# Reshaping a nanobody's interface with a clostridial protein

The target is the putative regulatory protein J6B51_00235 from Clostridia, possibly just one domain of it: MKLVNIGYGNSIAENRIVAVVSPDSSPVKRIISDAKEKGLLIDATYGRKTKSVIVTDSTHVVLSAVSPETISGRVNENIGE

The starting binder is a 114-residue nanobody: DVQLQESGGGLVQAGGSLRLSCAASGSPLTNNWVGWWRQAPGKEREFVARIFPGGSTLLADSVKGRFTISIDSAENTLALQMNRLKPEDTAVYYCFAAKSDFYWGQGTQVTVSS

Co-folded model of the target and the binder:
């Protein structure tokens, strides 16, 4: 099981991540609001600007202050040469 | 922008097989989080499967052992092979692709009859 650093000492299991996206579009903002309404939103930004929205297979949505490109790159680190 | 077109849905009897296809343009699928989501009548959308470029595949527990997800990078298409279909698999199946934004298609209907 690979853990992916999402900032501030927090990690998420790679095999729980469905997608990592930015919070800027209307579809993604609706994903965030739906998760918050259902009590499934996890804010891991520590008060910093949200840069990533991590959609998980358990329907939880995790907010991170680390960019989607950085998180996705961390998933790839152990697979590329 | 990424554009997605699903195909391969239809009516199939329980125990049968069906192969869904998703053609993508605007970005290589191997650069995206890509997969399938489904929604049955009266239910919330349910994660089915995803592939991440250079990473592992992930399938929902309800479909493990029955469904297989794959990318044909030469054709830039995503496939979902569905075996041992059950009436509970009846849903509209949506292909998705995500990199900086989240894209999905119009969906393809899969109906599994007893």
């Amino acid at each position: 099981m690979k853990l992916v650093n999402i900032g501030y000492g927090n990690s998420i299991a790679e095999n729980r991540i469905v997608a990592v996206v930015s919070p800027d579009s209307s579809p993604v903002k609706r994903i965030i609001s739906d998760a918050k309404e259902k009590g499934l939103l996890i804010d891991a930004t520590y008060g910093r600007k949200t840069k990533s929205v991590i959609v998980t297979d358990s329907t939880h949505v995790v907010l991170s202050a680390v960019s989607p490109e950085t998180i996705s790159g961390r998933v790839n680190e152990n697979i590329g040469e | 922008d990424v554009q997605l077109q699903e195909s391969g849905g239809g009516l199939v009897q329980a125990g049968g097989s069906l192969r869904l296809s998703c053609a993508a343009s605007g970005s290589p699928l191997t650069n995206n989080w890509v997969g399938w989501w489904r929604q049955a009548p009266g239910k919330e959308r349910e994660f089915v499967a995803r592939i991440f470029p250079g990473g592992s595949t992930l399938l929902a527990d309800s479909v493990k052992g029955r469904f297989t997800i794959s990318i044909d990078s030469a054709e830039n298409t995503l496939a979902l092979q569905m075996n041992r279909l059950k009436p509970e698999d009846t849903a509209v199946y949506y292909c998705f692709a995500a990199k900086s934004d989240f894209y999905w298609g119009q969906g393809t209907q899969v109906t599994v009859s007893s």

The site centres on a hydrophobic target strand running from Val18 to Val21. Around it lie the target's nonpolar Ile31, Val55 and Val75, and polar residues including Glu14, Ser22, Asp57, Glu69 and Ser72.

Nothing here has been assayed: every structure and every effect on binding is a model's prediction. Each step makes replacements in the incumbent, the best binder so far, and is judged against it. Numbering is sequential along each chain, without an antibody scheme.

## 1. Phe52Leu and Ala98Pro

We begin with Phe52Leu and Ala98Pro, a pair predicted to be strongly deleterious. In the incumbent, Phe52 of CDR2 rests against the target's Ser72, Val75 and Asn76, while Ala98 of CDR3 grazes target Ala19 and Val21. The variant has no reliable placement on the target. Losing the ring or constraining the backbone with proline could each be responsible.

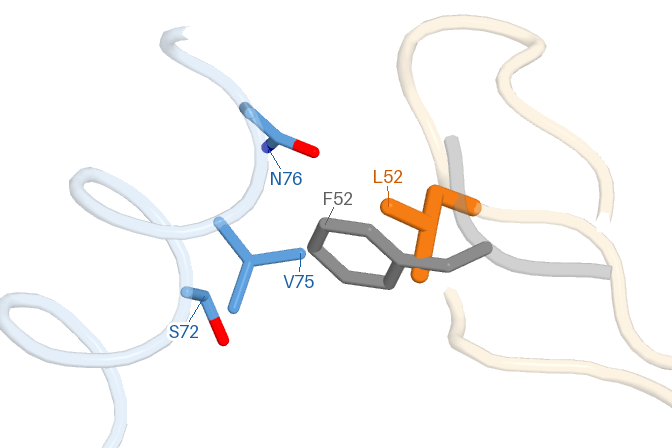
Phe52Leu beside target Ser72, Val75 and Asn76, with the old side chain gray, the new one orange and the target's residues blue. The close-ups each come from a single predicted structure, whose polar contacts are dashed; the discussion ignores those that don't recur across predictions.

## 2. Asn32Leu and Ser100Ile

With Asn32Leu and Ser100Ile, the nanobody is predicted to bind far worse. Asn32, in CDR1, makes no lasting target contact, and Ser100, in CDR3, hydrogen-bonds backbone to backbone with target Ser22. Again no dependable complex emerges. Branched, nonpolar isoleucine may suit that polar spot poorly, though the replacements cannot be separated.

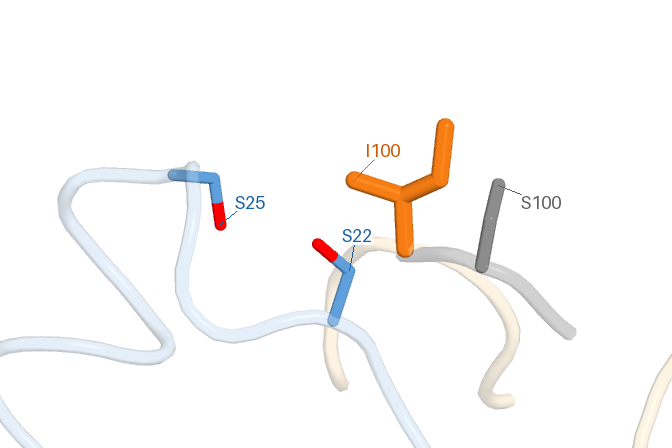
Ser100Ile near target Ser22 and Ser25.

## 3. Trp33Met and Phe52Leu

Combining Trp33Met with Phe52Leu is predicted to be deleterious. Trp33, in CDR1, covers target Ile17 through Val20 and Val75, and hydrogen-bonds to target Ser72. The variant's binding position is uncertain, but it plausibly suffers from trading broad, rigid rings for smaller aliphatic chains.

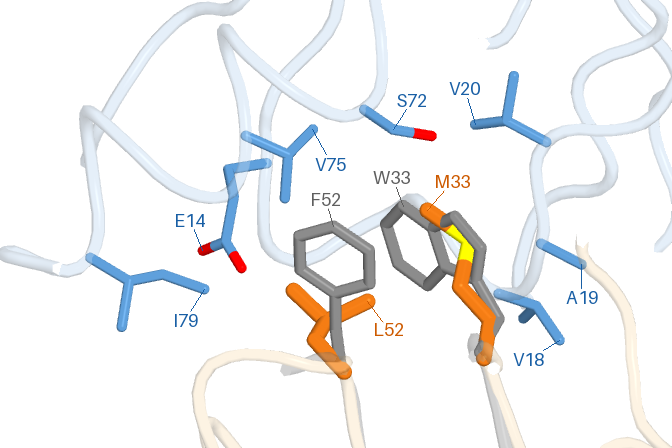
Trp33Met and Phe52Leu among target Glu14, Val18, Ala19, Val20, Ser72, Val75 and Ile79.

## 4. Trp33Tyr and Ser100Arg

Next come Trp33Tyr and Ser100Arg, together predicted to be beneficial. Tyr33 covers less than tryptophan but still meets target Ala19 and Val20 and hydrogen-bonds to Ser72. Arg100 preserves the backbone bond to target Ser22, leans on that residue, and adds a salt bridge to target Glu69. Meanwhile, binder Phe52 shifts from target Asn76 toward Glu14 and Ile17.

The salt bridge is an attractive explanation, but neither replacement is tested alone. Both enter the incumbent.

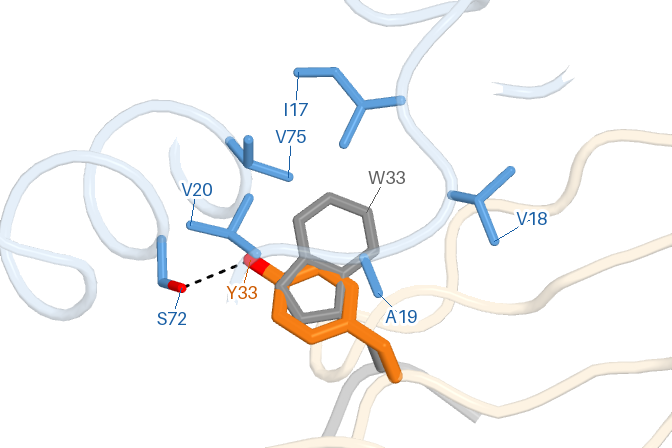
Trp33Tyr with target Ile17 through Val20, Ser72 and Val75.

## 5. Tyr33Phe and Phe52Pro

Tyr33Phe with Phe52Pro gives a design predicted to bind worse. Phe33 spreads over more of the target but, lacking a hydroxyl, cannot hydrogen-bond to target Ser72. Pro52 retains target Val75 and lets go of Glu14 and Ile17. A new backbone bond from binder Pro53 to target Asn76 apparently fails to compensate.

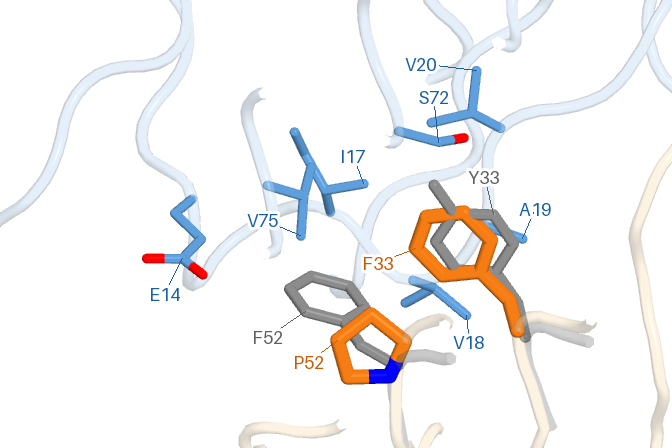
Tyr33Phe and Phe52Pro with target Glu14, Ile17 through Val20, Ser72 and Val75.

## 6. Arg100Lys and Phe102Ile

The pairing of Arg100Lys and Phe102Ile is predicted to be neutral. Lys100 keeps the backbone bond to target Ser22 but misses Glu69. In CDR3, Phe102 lies against target Ala19, Ile31 and Val55, whereas isoleucine reaches only Ile31. These losses do not explain a tie, and they caution us against overrating the salt bridge. The incumbent stays.

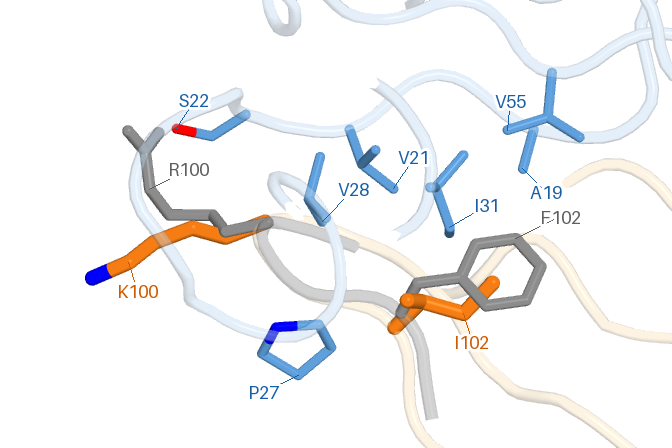
Phe102Ile and Arg100Lys around target Ala19, Ser22, Ile31 and Val55.

## 7. Phe96Trp and Phe102Tyr

For Phe96Trp plus Phe102Tyr, the predicted effect is strongly deleterious. At CDR3 position 96, either ring touches target Val18, but the neighbouring framework Trp37 now loses target Val18 and Thr59, which suggests crowding. Tyr102 holds only target Ile31, and its hydroxyl may be unwelcome in that nonpolar patch.

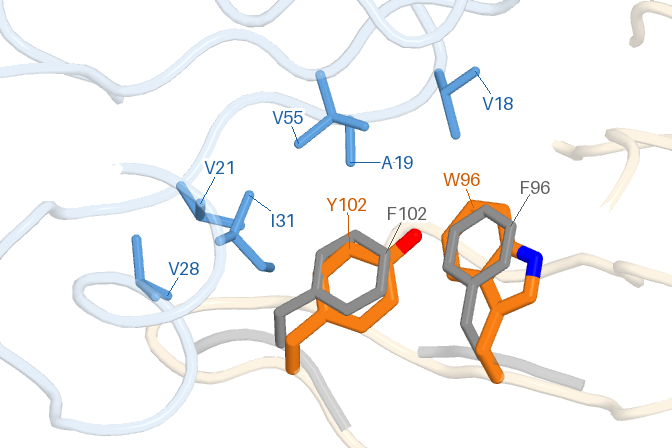
Phe102Tyr and Phe96Trp near target Val18, Ala19, Ile31 and Val55.

## 8. Phe52Met and Phe96Asn

Now take Phe52Met and Phe96Asn, predicted to bind much worse. Met52 keeps target Val75 and exchanges Glu14 and Ile17 for Ile79. Small, polar Asn96 no longer holds target Val18. Removing hydrophobic cover from the central strand is a likely cost, although binder Tyr33 now touches that valine.

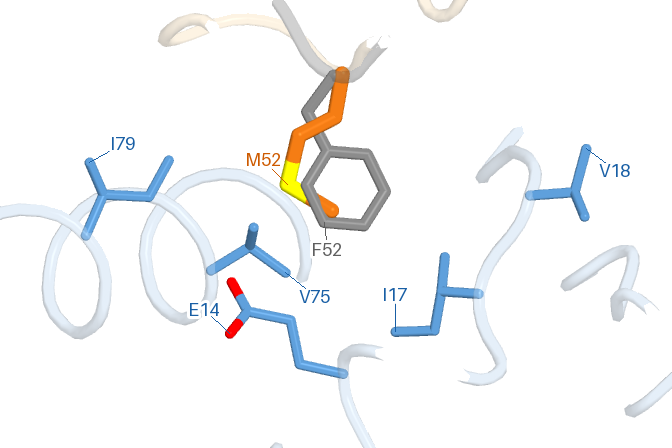
Phe52Met with target Glu14, Ile17, Val18, Val75 and Ile79.

## 9. Ala98Gly

Ala98Gly, on its own, is predicted to be highly deleterious. Alanine only brushes target Ala19 and Val21; glycine brushes just Val21, and binder Phe102 slips off target Val55. Such small contact changes hardly account for the penalty. Since the proline variant also fared badly, alanine may help CDR3 hold its shape.

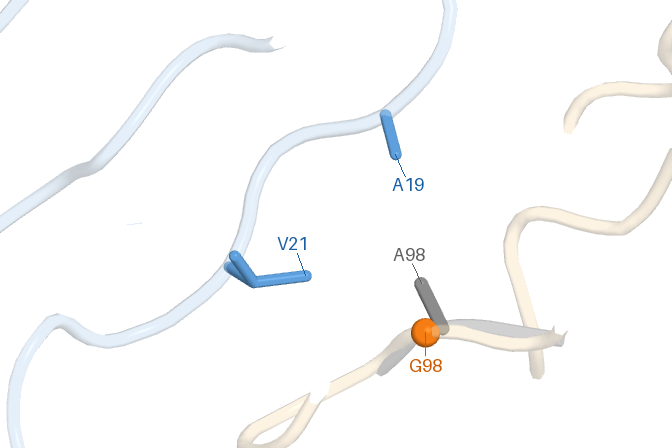
Ala98Gly next to target Ala19 and Val21.

## 10. Tyr33Phe and Phe102Asn

When Tyr33Phe accompanies Phe102Asn, the design is predicted to bind far worse. No trustworthy arrangement is found, so we can reason only from the incumbent. Phenylalanine cannot supply the hydrogen bond to target Ser72, and asparagine would bring a polar amide to the target's hydrophobic Ala19, Ile31 and Val55.

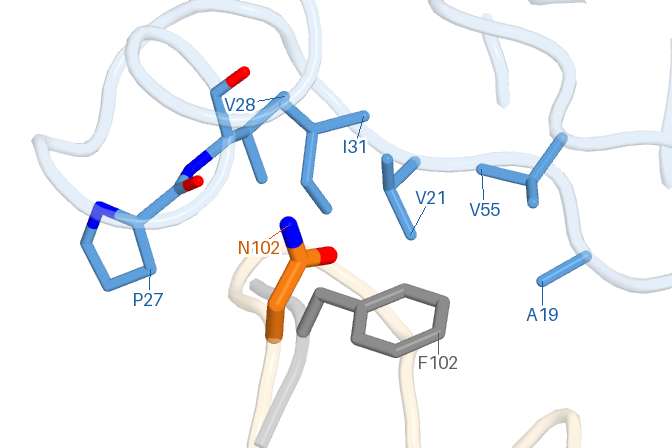
Phe102Asn, with the variant overlaid on the earlier design's pose, near target Ala19, Ile31 and Val55.

## 11. Asn32Phe and Phe102Trp

Asn32Phe and Phe102Trp yield a nanobody predicted to bind better. Position 32 has no persistent target contact before or after. Trp102 meets the same target residues as phenylalanine, Ala19, Ile31 and Val55, and its larger ring may fill the space more completely. An indirect contribution from Phe32 remains possible. Both replacements are carried forward.

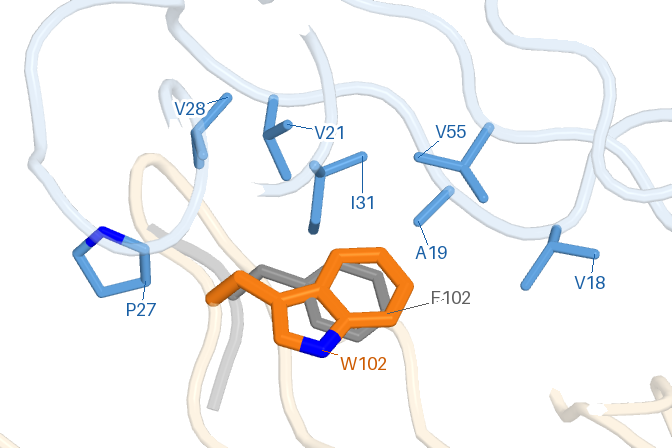
Phe102Trp among target Ala19, Val21, Ile31 and Val55.

## 12. Phe52Tyr and Ser56Glu

In CDR2, Phe52Tyr with Ser56Glu is predicted to be deleterious. Tyr52 preserves the ring's packing and adds a hydrogen bond to the backbone of target Glu14. Ser56 has no stable contact in the incumbent, but glutamate puts a negative charge near that same Glu14. Repulsion may outweigh the new bond, so tyrosine itself could be harmless.

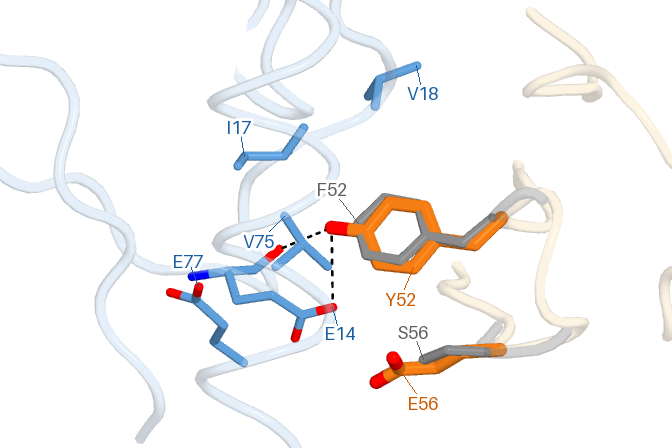
Phe52Tyr and Ser56Glu near target Glu14, Ile17 and Val75.

## 13. Phe96Tyr

Adding a hydroxyl through Phe96Tyr is predicted to be deleterious. Tyr96 still rests on target Val18 and gains a hydrogen bond to its backbone, but binder Arg50 loses its packing there. Alongside the tryptophan and asparagine variants, this suggests a snug site that resists extra bulk or polarity.

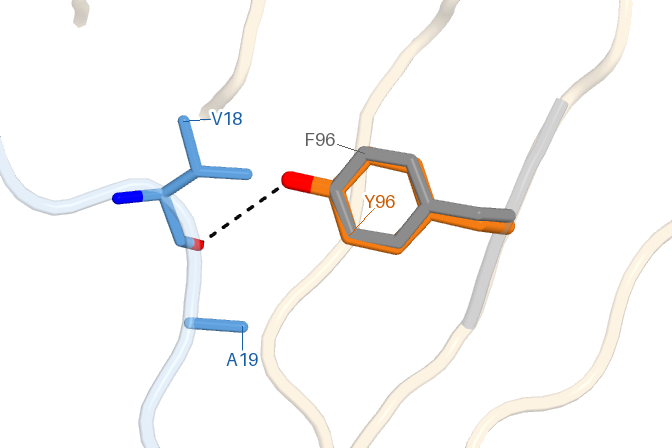
Phe96Tyr beside target Val18 and Ala19.

## 14. Leu58Lys

The single CDR2 replacement Leu58Lys is predicted to be beneficial. Leucine merely lies against the target's polar Asn15 and Asp57. Lysine hydrogen-bonds to the Asn15 backbone and forms a salt bridge with Asp57, while binder Gly54 gains a backbone bond to target Asn76. These gains seem to outweigh the nearby positive charge of target Arg16. Lys58 joins the incumbent.

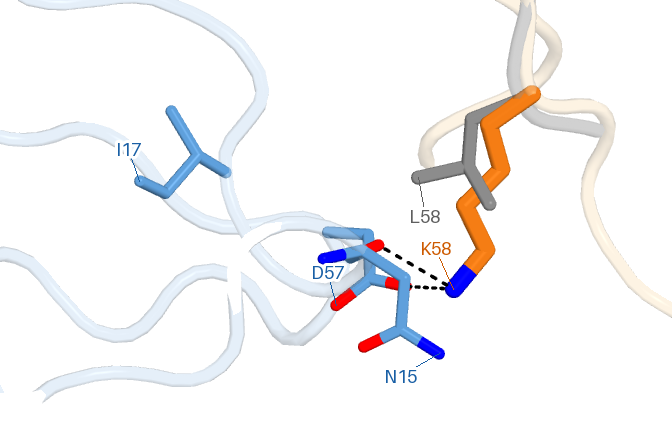
Leu58Lys with target Asn15, Ile17 and Asp57.

## 15. Arg50Gln and Asp101Tyr

A design carrying Arg50Gln and Asp101Tyr is predicted to bind much worse. In CDR2, Arg50 hydrogen-bonds to the backbone of target Ile17; the shorter glutamine bonds to that of Val18 instead. Binder Phe52 loses target Glu14 and Ile17, and the Gly54 bond disappears. CDR3 position 101 touches target Ser25 either way. A displaced CDR2 may be the cause, though tyrosine could contribute.

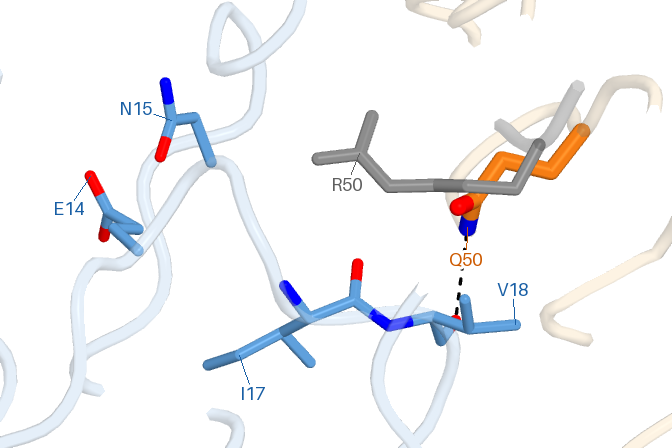
Arg50Gln alongside target Glu14, Asn15, Ile17 and Val18.

## 16. Pro53Asp and Lys58Asn

Pro53Asp with Lys58Asn is predicted to be strongly deleterious. Pro53 skims target Asn76, while aspartate finds no steady partner. Asn58 hydrogen-bonds to target Asn15 and Asp57 but cannot form a salt bridge. The Gly54 bond goes, as does the packing of binder Trp37 on target Val18. Lost charge pairing and a looser CDR2 are both plausible causes.

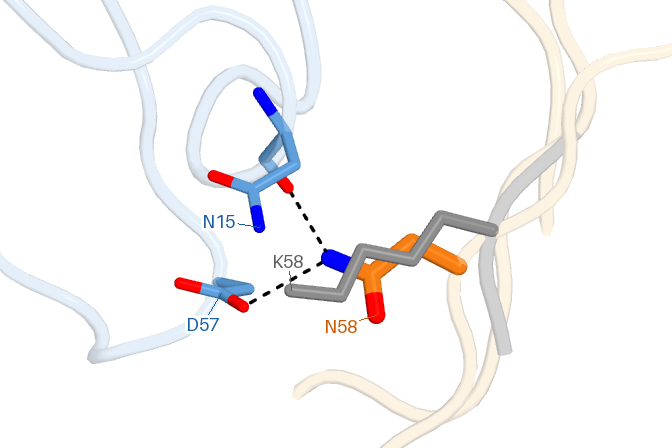
Lys58Asn by target Asn15 and Asp57.

## What this target wants

The best design overall comes from step 14 and carries Asn32Phe, Trp33Tyr, Leu58Lys, Ser100Arg and Phe102Trp. Its interface is modelled with confidence, and it is predicted to bind far better than the start.

Its sequence is: DVQLQESGGGLVQAGGSLRLSCAASGSPLTNFYVGWWRQAPGKEREFVARIFPGGSTKLADSVKGRFTISIDSAENTLALQMNRLKPEDTAVYYCFAAKRDWYWGQGTQVTVSS

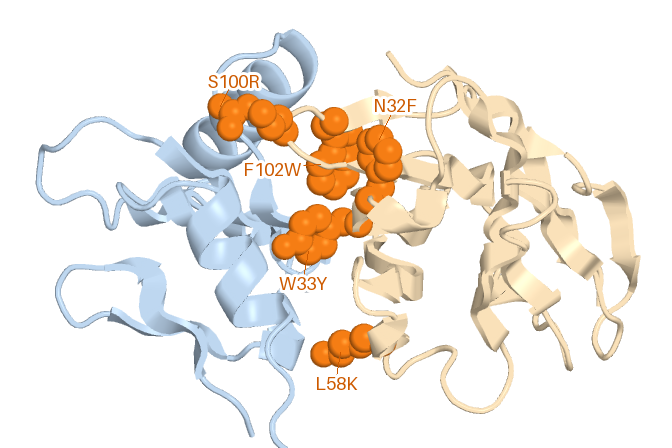
The whole final complex, with the target pale blue, the binder pale orange and side chains that differ from the start as orange spheres.

The predictions favor a hydrophobic centre. Binder Trp37, Phe47 and Phe96 gather around target Val18, Phe52 covers target Ile17 and Val75, and tryptophan suits position 102 against target Ala19, Ile31 and Val55. Position 33 appears to want a ring that can hydrogen-bond to target Ser72. Phe32 is retained without a clear role.

Around that centre, they favor complementary charges: binder Lys58 with target Asp57, framework Glu44 with target Lys38, and Arg100 with target Asp24 and Glu69, although a lysine-bearing variant held level. Binder Arg50 and the backbone at position 100 provide hydrogen bonds to the target's main chain.

The predictions argue most directly against glycine at binder position 98 and tyrosine at 96. On the weaker evidence of paired replacements, they also discourage losing the ring at 52, polar groups at 102, altering Arg50 or Pro53, and placing a negative charge beside target Glu14.